# Fitting a helical minibinder to 5-formyltetrahydrofolate cyclo-ligase

A phenylalanine sits on a loop of bacterial 5-formyltetrahydrofolate cyclo-ligase, offering its aromatic ring to a partner. The first and third helices of a 65-residue minibinder began this design run resting against it. All structures and effects on binding described here were computed rather than measured.

Target sequence: MEDKKTIRQQMKARLQQLTDEQKQAYDKEIARNLYALPLWQNATTIGITISRGIEVNTKPIIEKAWQAGKAVAVPKCDPVTKTMRFREICSFSQLESVYFDLWEPIAAVTREVAADDIDVMIVPGICFSRNGYRIGYGGGYYDRYLQHFSQTTISLAYTFQVIDDIPSEPHDIPVQQIITNDEVIVCDE

Starting binder: MYEYAFDQLEGDYDEEVADELLVIHYLIMKSMEKHGFSPEKRAEVKKKLEELMKEIMKEVKEAKQ

Backbone model:
């Protein structure tokens, strides 16, 4: 089985091959598939990242959540403690750039949202297996956070990001569903 | 997210060094905020730190090849 670093590099290269038109079309289909799910429709509070670069675009999803009256919580990381806390934003103006155009909530004007108050967590990754395991970009922040998260977890992925073999460890926590541009994968089946 | 902090670097990079540099960067920026540096000065320093971190990551990678 190839190591995670090789898999990441290969997938980054594939993601970079998407044209802007292809990416926009795939992002719209992923969002459409997400909005049709009862887990999305019934959620009062969602946890979600601020996407950048080659990632599935989360900005329209955040806007849709606000239009539907949902609370949106986004992560703020502490690299000293290797912890991640979610904070509610009501506007993109409550974000600040922290590293290389990574965006985090401004602590002074946002409030923390406890894990028990987040109905659906949208978990990032670069590769996914059909049984819900992920390769992230490193750091392990979501793996640590999810150990204490008991509500619904999903990921958004382009279809080609779903691969057959992902190296996994006994303590890795799979997501429950993966929403792609072609299908919704229920990972525990 | 911190997992993407160095995604602009070519190829494989030393994750341990990257983590250490992110902690150092974080502490510098926190100290500047605590001591009342203007948003403009903090942005200037942030940019210089990012450039230095990229350079250090390249040098470490090359030294290990």
């Amino acid at each position: 089985m190839e190591d995670k670093k090789t898999i990441r590099q290969q997938m980054k290269a594939r993601l970079q091959q998407l044209t802007d038109e292809q990416k926009q079309a795939y992002d719209k289909e992923i969002a459409r598939n997400l909005y049709a799910l009862p887990l999305w429709q019934n959620a009062t509070t969602i946890g979600i990242t601020i996407s950048r670069g080659i990632e599935v675009n989360t900005k329209p999803i955040i806007e849709k959540a606000w239009q539907a009256g949902k609370a949106v919580a986004v992560p703020k990381c502490d690299p000293v403690t290797k912890t991640m806390r979610f904070r509610e934003i009501c506007s993109f103006s409550q974000l600040e750039s922290v590293y290389f155009d990574l965006w985090e909530p401004i602590a002074a004007v946002t409030r923390e949202v406890a894990a028990d108050d987040i109905d659906v967590m949208i978990v990032p990754g670069i590769c996914f297996s059909r049984n819900g395991y992920r390769i992230g970009y490193g750091g392990g922040y979501y793996d640590r956070y999810l150990q204490h998260f008991s509500q619904t977890t999903i990921s958004l992925a382009y279809t080609f990001q779903v691969i057959d073999d992902i190296p996994s460890e006994p303590h890795d926590i799979p997501v429950q569903q993966i929403i792609t541009n072609d299908e919704v994968i229920v990972c525990d089946e | 997210m911190y997992e993407y902090a160095f995604d602009q670097l070519e190829g494989d990079y030393d994750e341990e060094v990257a983590d250490e540099l992110l902690v150092i960067h974080y502490l510098i920026m926190k100290s500047m905020e605590k001591h009342g540096f203007s948003p403009e000065k903090r942005a200037e320093v942030k940019k210089k730190l990012e450039e230095l971190m990229k350079e250090i990551m390249k040098e470490v990678k090359e030294a290990k090849q």

The binder's Met1 and Tyr2 lay against target Cys77 and Tyr141, while its Tyr4 reached target Arg52. Helix 2 covered target Pro79 and Val80, and binder Glu50 hydrogen-bonded to the backbone of that loop phenylalanine, Phe100. Each step mutated the baseline, meaning the best binder so far.

## The N-terminus and its supporting helices

Step 1, Y2A+L22M+K46G, left predicted binding about the same. Binder Ala2 lost the tyrosine's packing and its hydrogen bond to the target's Cys77 backbone, and Gly46 let go of target Ser97 and Val98. Met22 still lay on target Tyr99. A new backbone hydrogen bond from Asp7 to target Lys12 may have offset the losses. Ties like this did not replace the baseline.

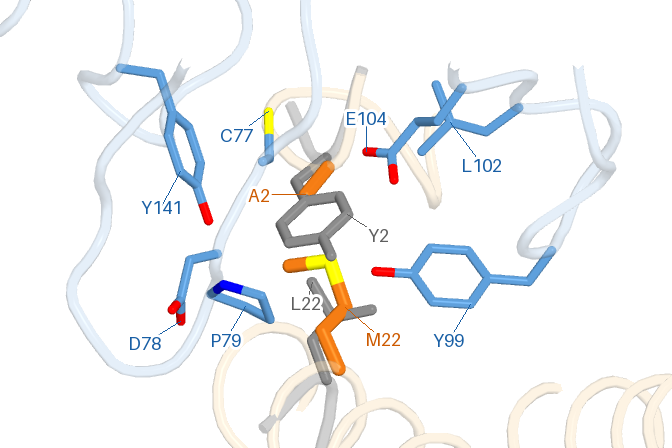
Y2A and L22M, with old side chains in gray, new ones in orange, and target residues including Cys77, Tyr99 and Tyr141 in blue. These views use one predicted model apiece and draw its polar contacts as dashes; the text follows the consensus of the predictions, so the two can differ.

In step 2, M1W+V23M+E50M was predicted to impair binding. No reliable pose emerged, so explanations are tentative. Tryptophan may have been too bulky for Met1's place against target Pro75 and Cys77, and methionine at binder position 50 could not reproduce the carboxylate's hydrogen bond.

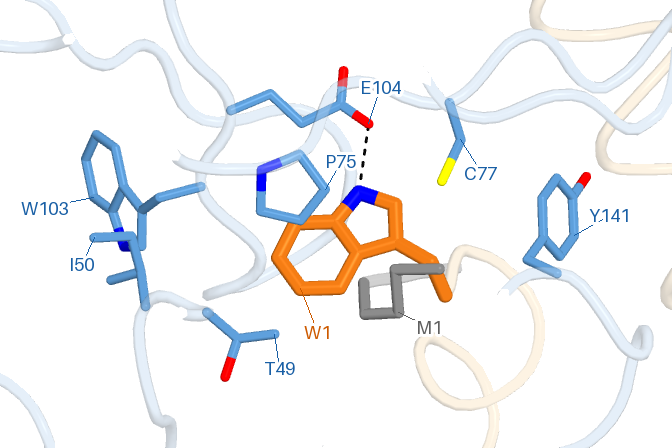
M1W near target Pro75, Cys77 and Tyr141.

With M1S+Y2I+K58R in step 3, predicted affinity hardly moved. The binder's small Ser1 gave up most of methionine's packing, but Ile2 kept the tyrosine's neighbours, and position 58 stayed off the interface. Binder Glu3 gained hydrogen bonds to the backbone of target Tyr141 and Tyr142, while Tyr4 lost its bonds to target Arg52 and Glu55, perhaps an even trade.

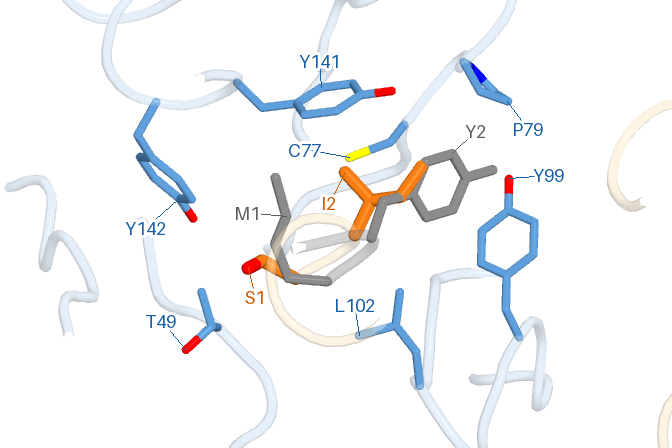
Y2I and M1S beside target Cys77, Tyr141 and Tyr142.

## Helix 1 and the connecting loop

Step 4 introduced Y4S+F6Y+D12E, and predicted binding was essentially unchanged. Binder Ser4 covered less surface than tyrosine but still hydrogen-bonded to target Arg52. The ring at position 6 moved from target Phe100 to Gly138, and binder Glu12 reached target Lys5 and Gln9, possibly compensating.

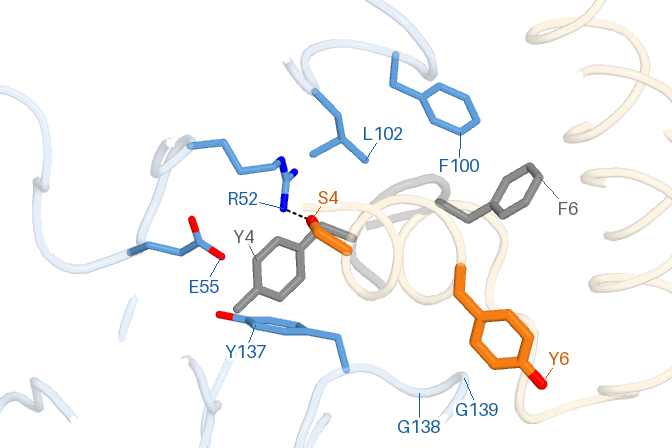
Y4S and F6Y with target Arg52, Phe100 and Gly138.

E3S+Y13F+E15P, step 5, made no clear difference to predicted affinity. Binder Ser3 only grazed target Tyr137, where glutamate had packed, and positions 13 and 15 lost already faint contacts. The binder shifted, bringing its Asp7 against target Lys12 and Tyr137.

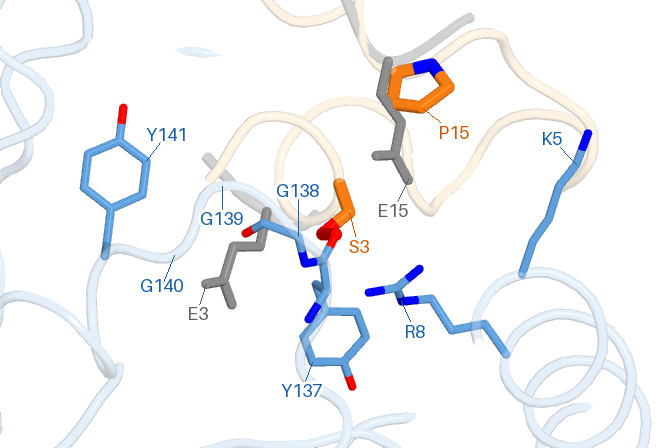
E3S and E15P with target Lys5, Arg8 and Tyr137.

After Y2F+Q8Y+E15Q in step 6, the modelled interface was about as good as before. Lacking a hydroxyl, binder Phe2 lost the hydrogen bond to target Cys77 but still packed there. Tyr8 settled on target Phe100, whereas glutamine had brushed target Arg52, and binder Gln15 remained peripheral.

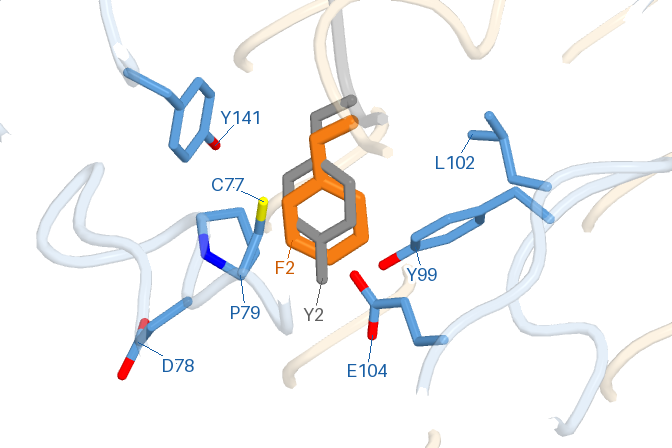
Y2F among target Cys77, Pro79 and Tyr141.

Step 7, Y4F+A5D+E50A, lowered predicted affinity. The binder could not be placed with confidence. Plausibly, Asp5 put a charge where alanine had touched the ring of target Phe100, while the other mutations removed groups that had hydrogen-bonded to target Glu55 and the Phe100 backbone.

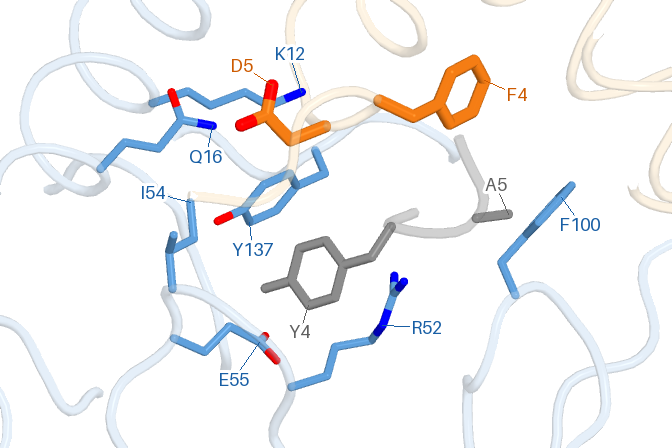
Y4F and A5D laid onto the earlier design's pose, with target Arg52, Glu55 and Phe100.

## The faces around target Pro79 and Phe100

For M1W+G11S+Y26I in step 8, predicted binding was reduced. Again there was no dependable pose. Binder Trp1 was shared with step 2, which made crowding a suspect, but removing the Tyr26 ring from target Pro79 and Val80 could also have mattered.

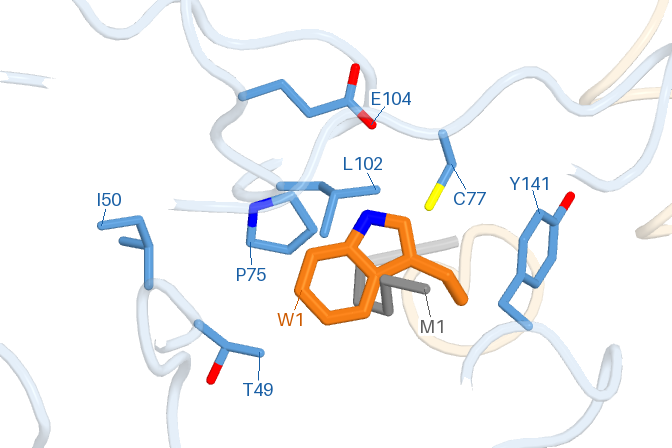
M1W with target Thr49, Pro75 and Cys77.

Step 9 combined Y13I+Y26F+K46R+E50D and was predicted to improve binding, becoming the new baseline. Binder Phe26 kept the nonpolar contact with target Pro79 and Val80, and Arg46 packed against target Ser97 and Val98 without lysine's hydrogen bond. The shorter Asp50 still bonded to the target's Phe100 backbone, while Ile13 made no lasting contact.

Elsewhere, binder Glu3 gained hydrogen bonds to the backbone of target Tyr141 and Tyr142, and Tyr4 lost its backbone bond to target Arg52. The benefit may have come from helix 1 settling differently, but no single mutation could be credited.

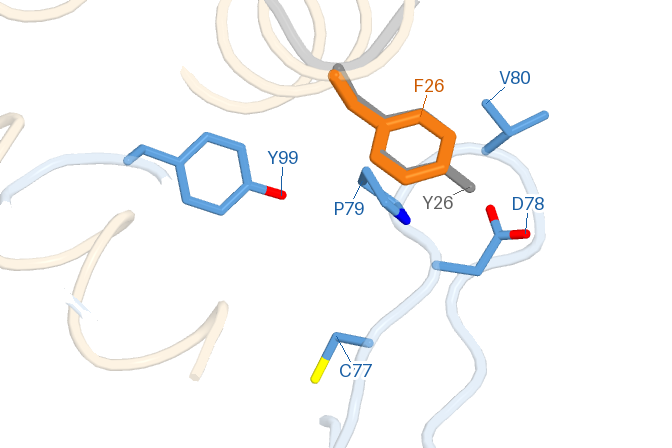
Y26F beside target Pro79 and Val80.

Y2I+F6Y followed in step 10, and predicted affinity was higher, so both were kept. Branched, nonpolar Ile2 held on to target Cys77, Pro79 and Tyr141 and exchanged Gly139 for Tyr99. Binder Tyr6 extended from target Gly138 to Gly139, where the lack of side chains can let a ring lie close. Each mutation had appeared in an earlier tie, suggesting that context mattered.

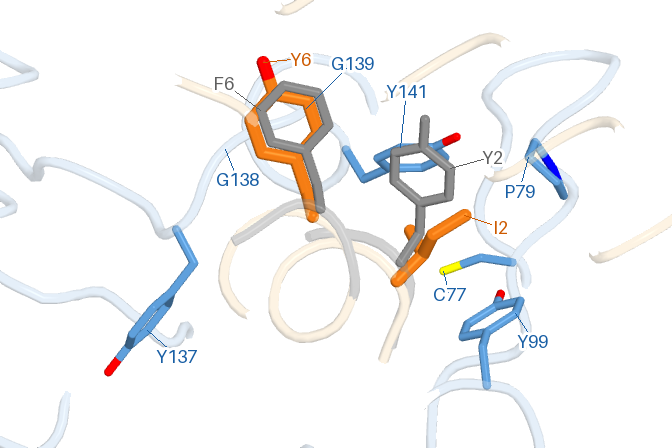
Y2I and F6Y with target Tyr99, Gly138, Gly139 and Tyr141.

With H25W+D50S in step 11, the modelled interface deteriorated. Binder Trp25 added contact with target Phe100, but Ser50 lost the hydrogen bond to that residue's backbone, and Leu27 left target Val80. Serine may have been too short, or tryptophan large enough to displace helix 2.

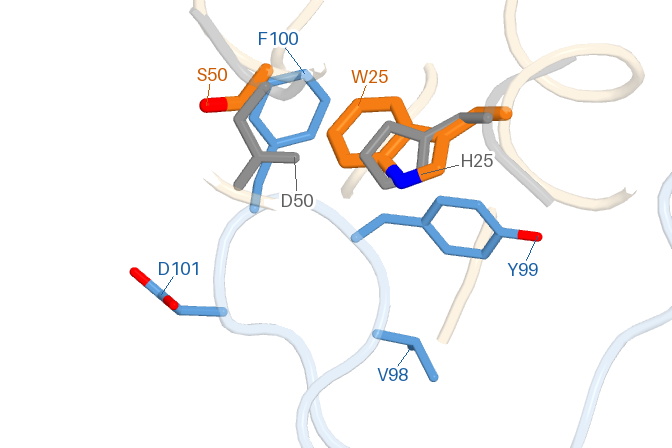
D50S and H25W around target Tyr99 and Phe100.

## Polar contacts and the helix 2 surface

Step 12, Y4T+D7N+L9P+D12Y, was predicted to impair binding. Neutralising binder Asp7 and Asp12 removed salt bridges to target Lys12 and Arg8, respectively. Thr4 hydrogen-bonded to target Arg52 instead of Thr49 and packed less widely. Pro9, a poor helix former, lost leucine's contact with target Phe100. Any of these could have contributed.

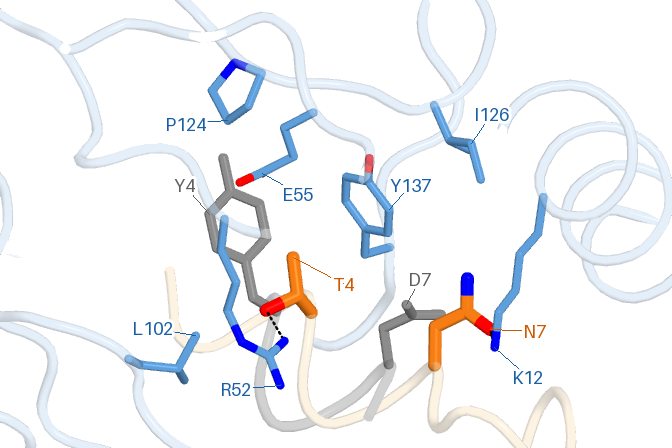
Y4T and D7N near target Lys12, Arg52 and Tyr137.

E3V+V23L in step 13 gave lower predicted affinity. Binder Val3 still touched target Tyr141, but its hydrocarbon side chain could not replace glutamate's hydrogen bonds to the backbone there, a likely cost. Leu23 kept valine's partners, target Pro79 and Val80, although the binder's nearby Leu27 lost its contact.

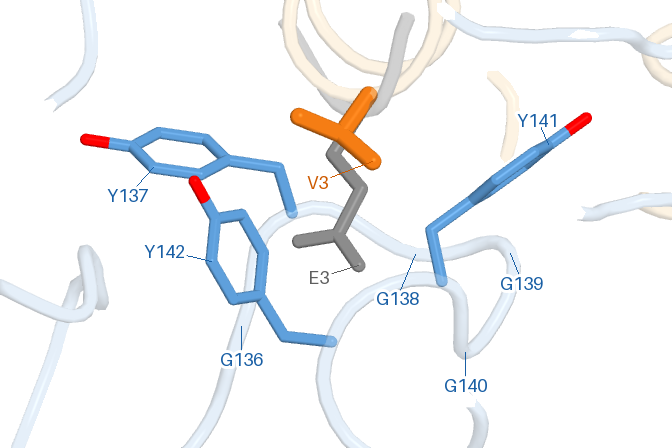
E3V beside target Gly138, Tyr141 and Tyr142.

Step 14 tried L22N+H25D, and predicted binding was sharply reduced. Binder Asn22 met target Pro79, and Asp25 took histidine's place against target Tyr99. An amide and a carboxylate are costly to shield from water, which may explain a poor fit on these largely nonpolar surfaces. The pose shifted, breaking Tyr4's bond to target Thr49 and bringing binder Asp50 near the like-charged target Asp101.

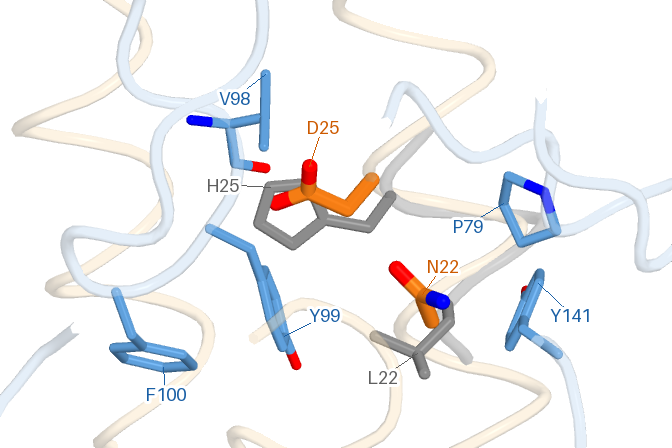
L22N and H25D with target Pro79, Tyr99 and Phe100.

## Target Arg52 and the glycine-rich loop

In step 15, Q8E+E10D+G11A improved the modelled interface and was carried forward. Binder Glu8 kept glutamine's contact with target Phe100 and formed a salt bridge with target Arg52, which Asp7 now touched too. Binder Glu15 gained a hydrogen bond to the target's Gly139 backbone. Charge pairing was the simplest explanation, though Asp10 and Ala11, with no steady target contacts, might have reshaped the binder's loop.

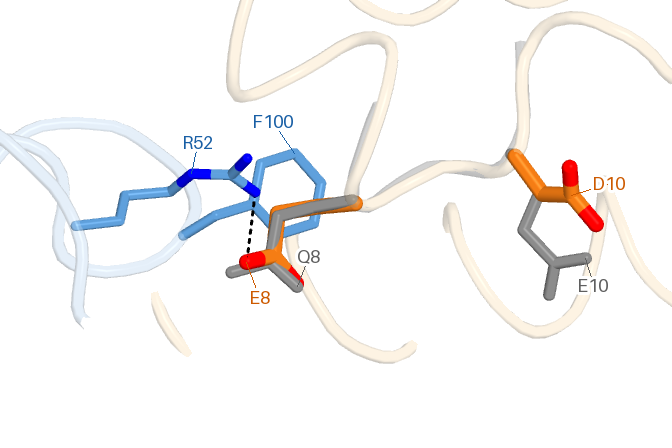
Q8E and E10D with target Arg52 and Phe100.

Y4A+E8D+R46T+D50R, step 16, reduced predicted binding. Binder Asp8 preserved the salt bridge, but Ala4 lost the tyrosine's broad packing and its bond to target Thr49. Thr46 traded target Ser97 and Val98 for Tyr99. Binder Arg50 paired with target Asp101, yet lost the Phe100 hydrogen bond and approached the positive target Arg52. The new charge pair apparently could not repay these losses.

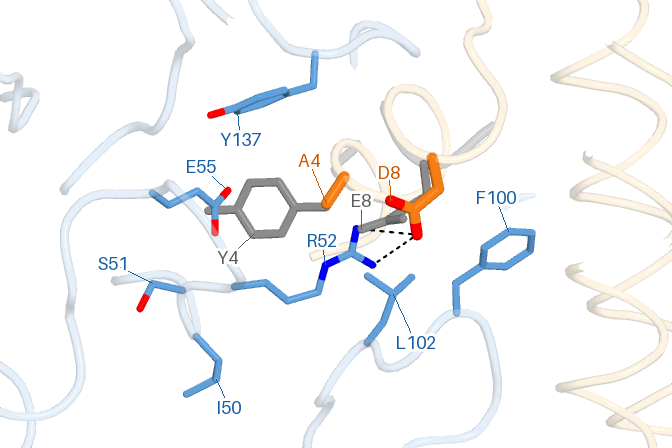
Y4A and E8D near target Arg52, Glu55 and Phe100.

Step 17, E3L+E15D+L27F, was predicted to impair binding. Binder Leu3 replaced glutamate's hydrogen bonds with packing against target Tyr137 and Tyr142, echoing step 13. The shorter Asp15 no longer reached target Gly139, while Phe27 simply retained the contact with target Val80.

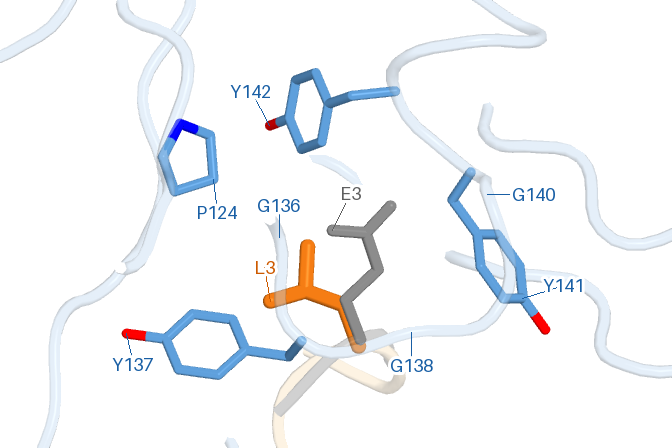
E3L with target Tyr137, Tyr141 and Tyr142.

## What this target wants from a binder

The best design came from step 15 and carried Y2I+F6Y+Q8E+E10D+G11A+Y13I+Y26F+K46R+E50D. Its predicted binding was far better than the starting design's, and its interface was confidently modelled.

Final binder: MIEYAYDELDADIDEEVADELLVIHFLIMKSMEKHGFSPEKRAEVRKKLDELMKEIMKEVKEAKQ

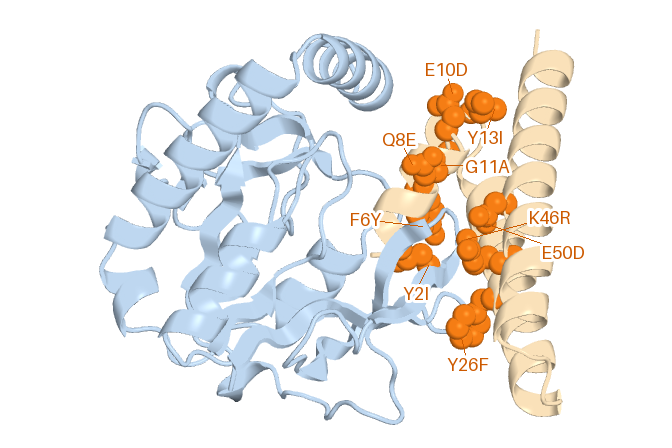
The final complex, with the target in pale blue, the binder in pale orange, and side chains that differ from the start as orange spheres.

Because mutations came in groups, preferences at single positions remain inferences. For packing, the predictions favored binder Ile2 against target Cys77 and Tyr99, Tyr6 over target Gly138 and Gly139, and nonpolar Val23, Phe26 and Leu27 on the target's Pro79 and Val80 patch. Binder Tyr4 offered broad contact around target Arg52, although serine was tolerated early.

They also favored well-placed acids. Binder Asp7, Glu8 and Asp12 paired with target Lys12, Arg52 and Arg8. Binder Glu3 and Glu15 bonded to the target backbone in and beside the glycine-rich loop, and an acid at position 50 did so at target Phe100.

The predictions argued against tryptophan at binder position 1, nonpolar replacements for Glu3, losing the acid at position 50 and, most strongly, asparagine and aspartate together at positions 22 and 25.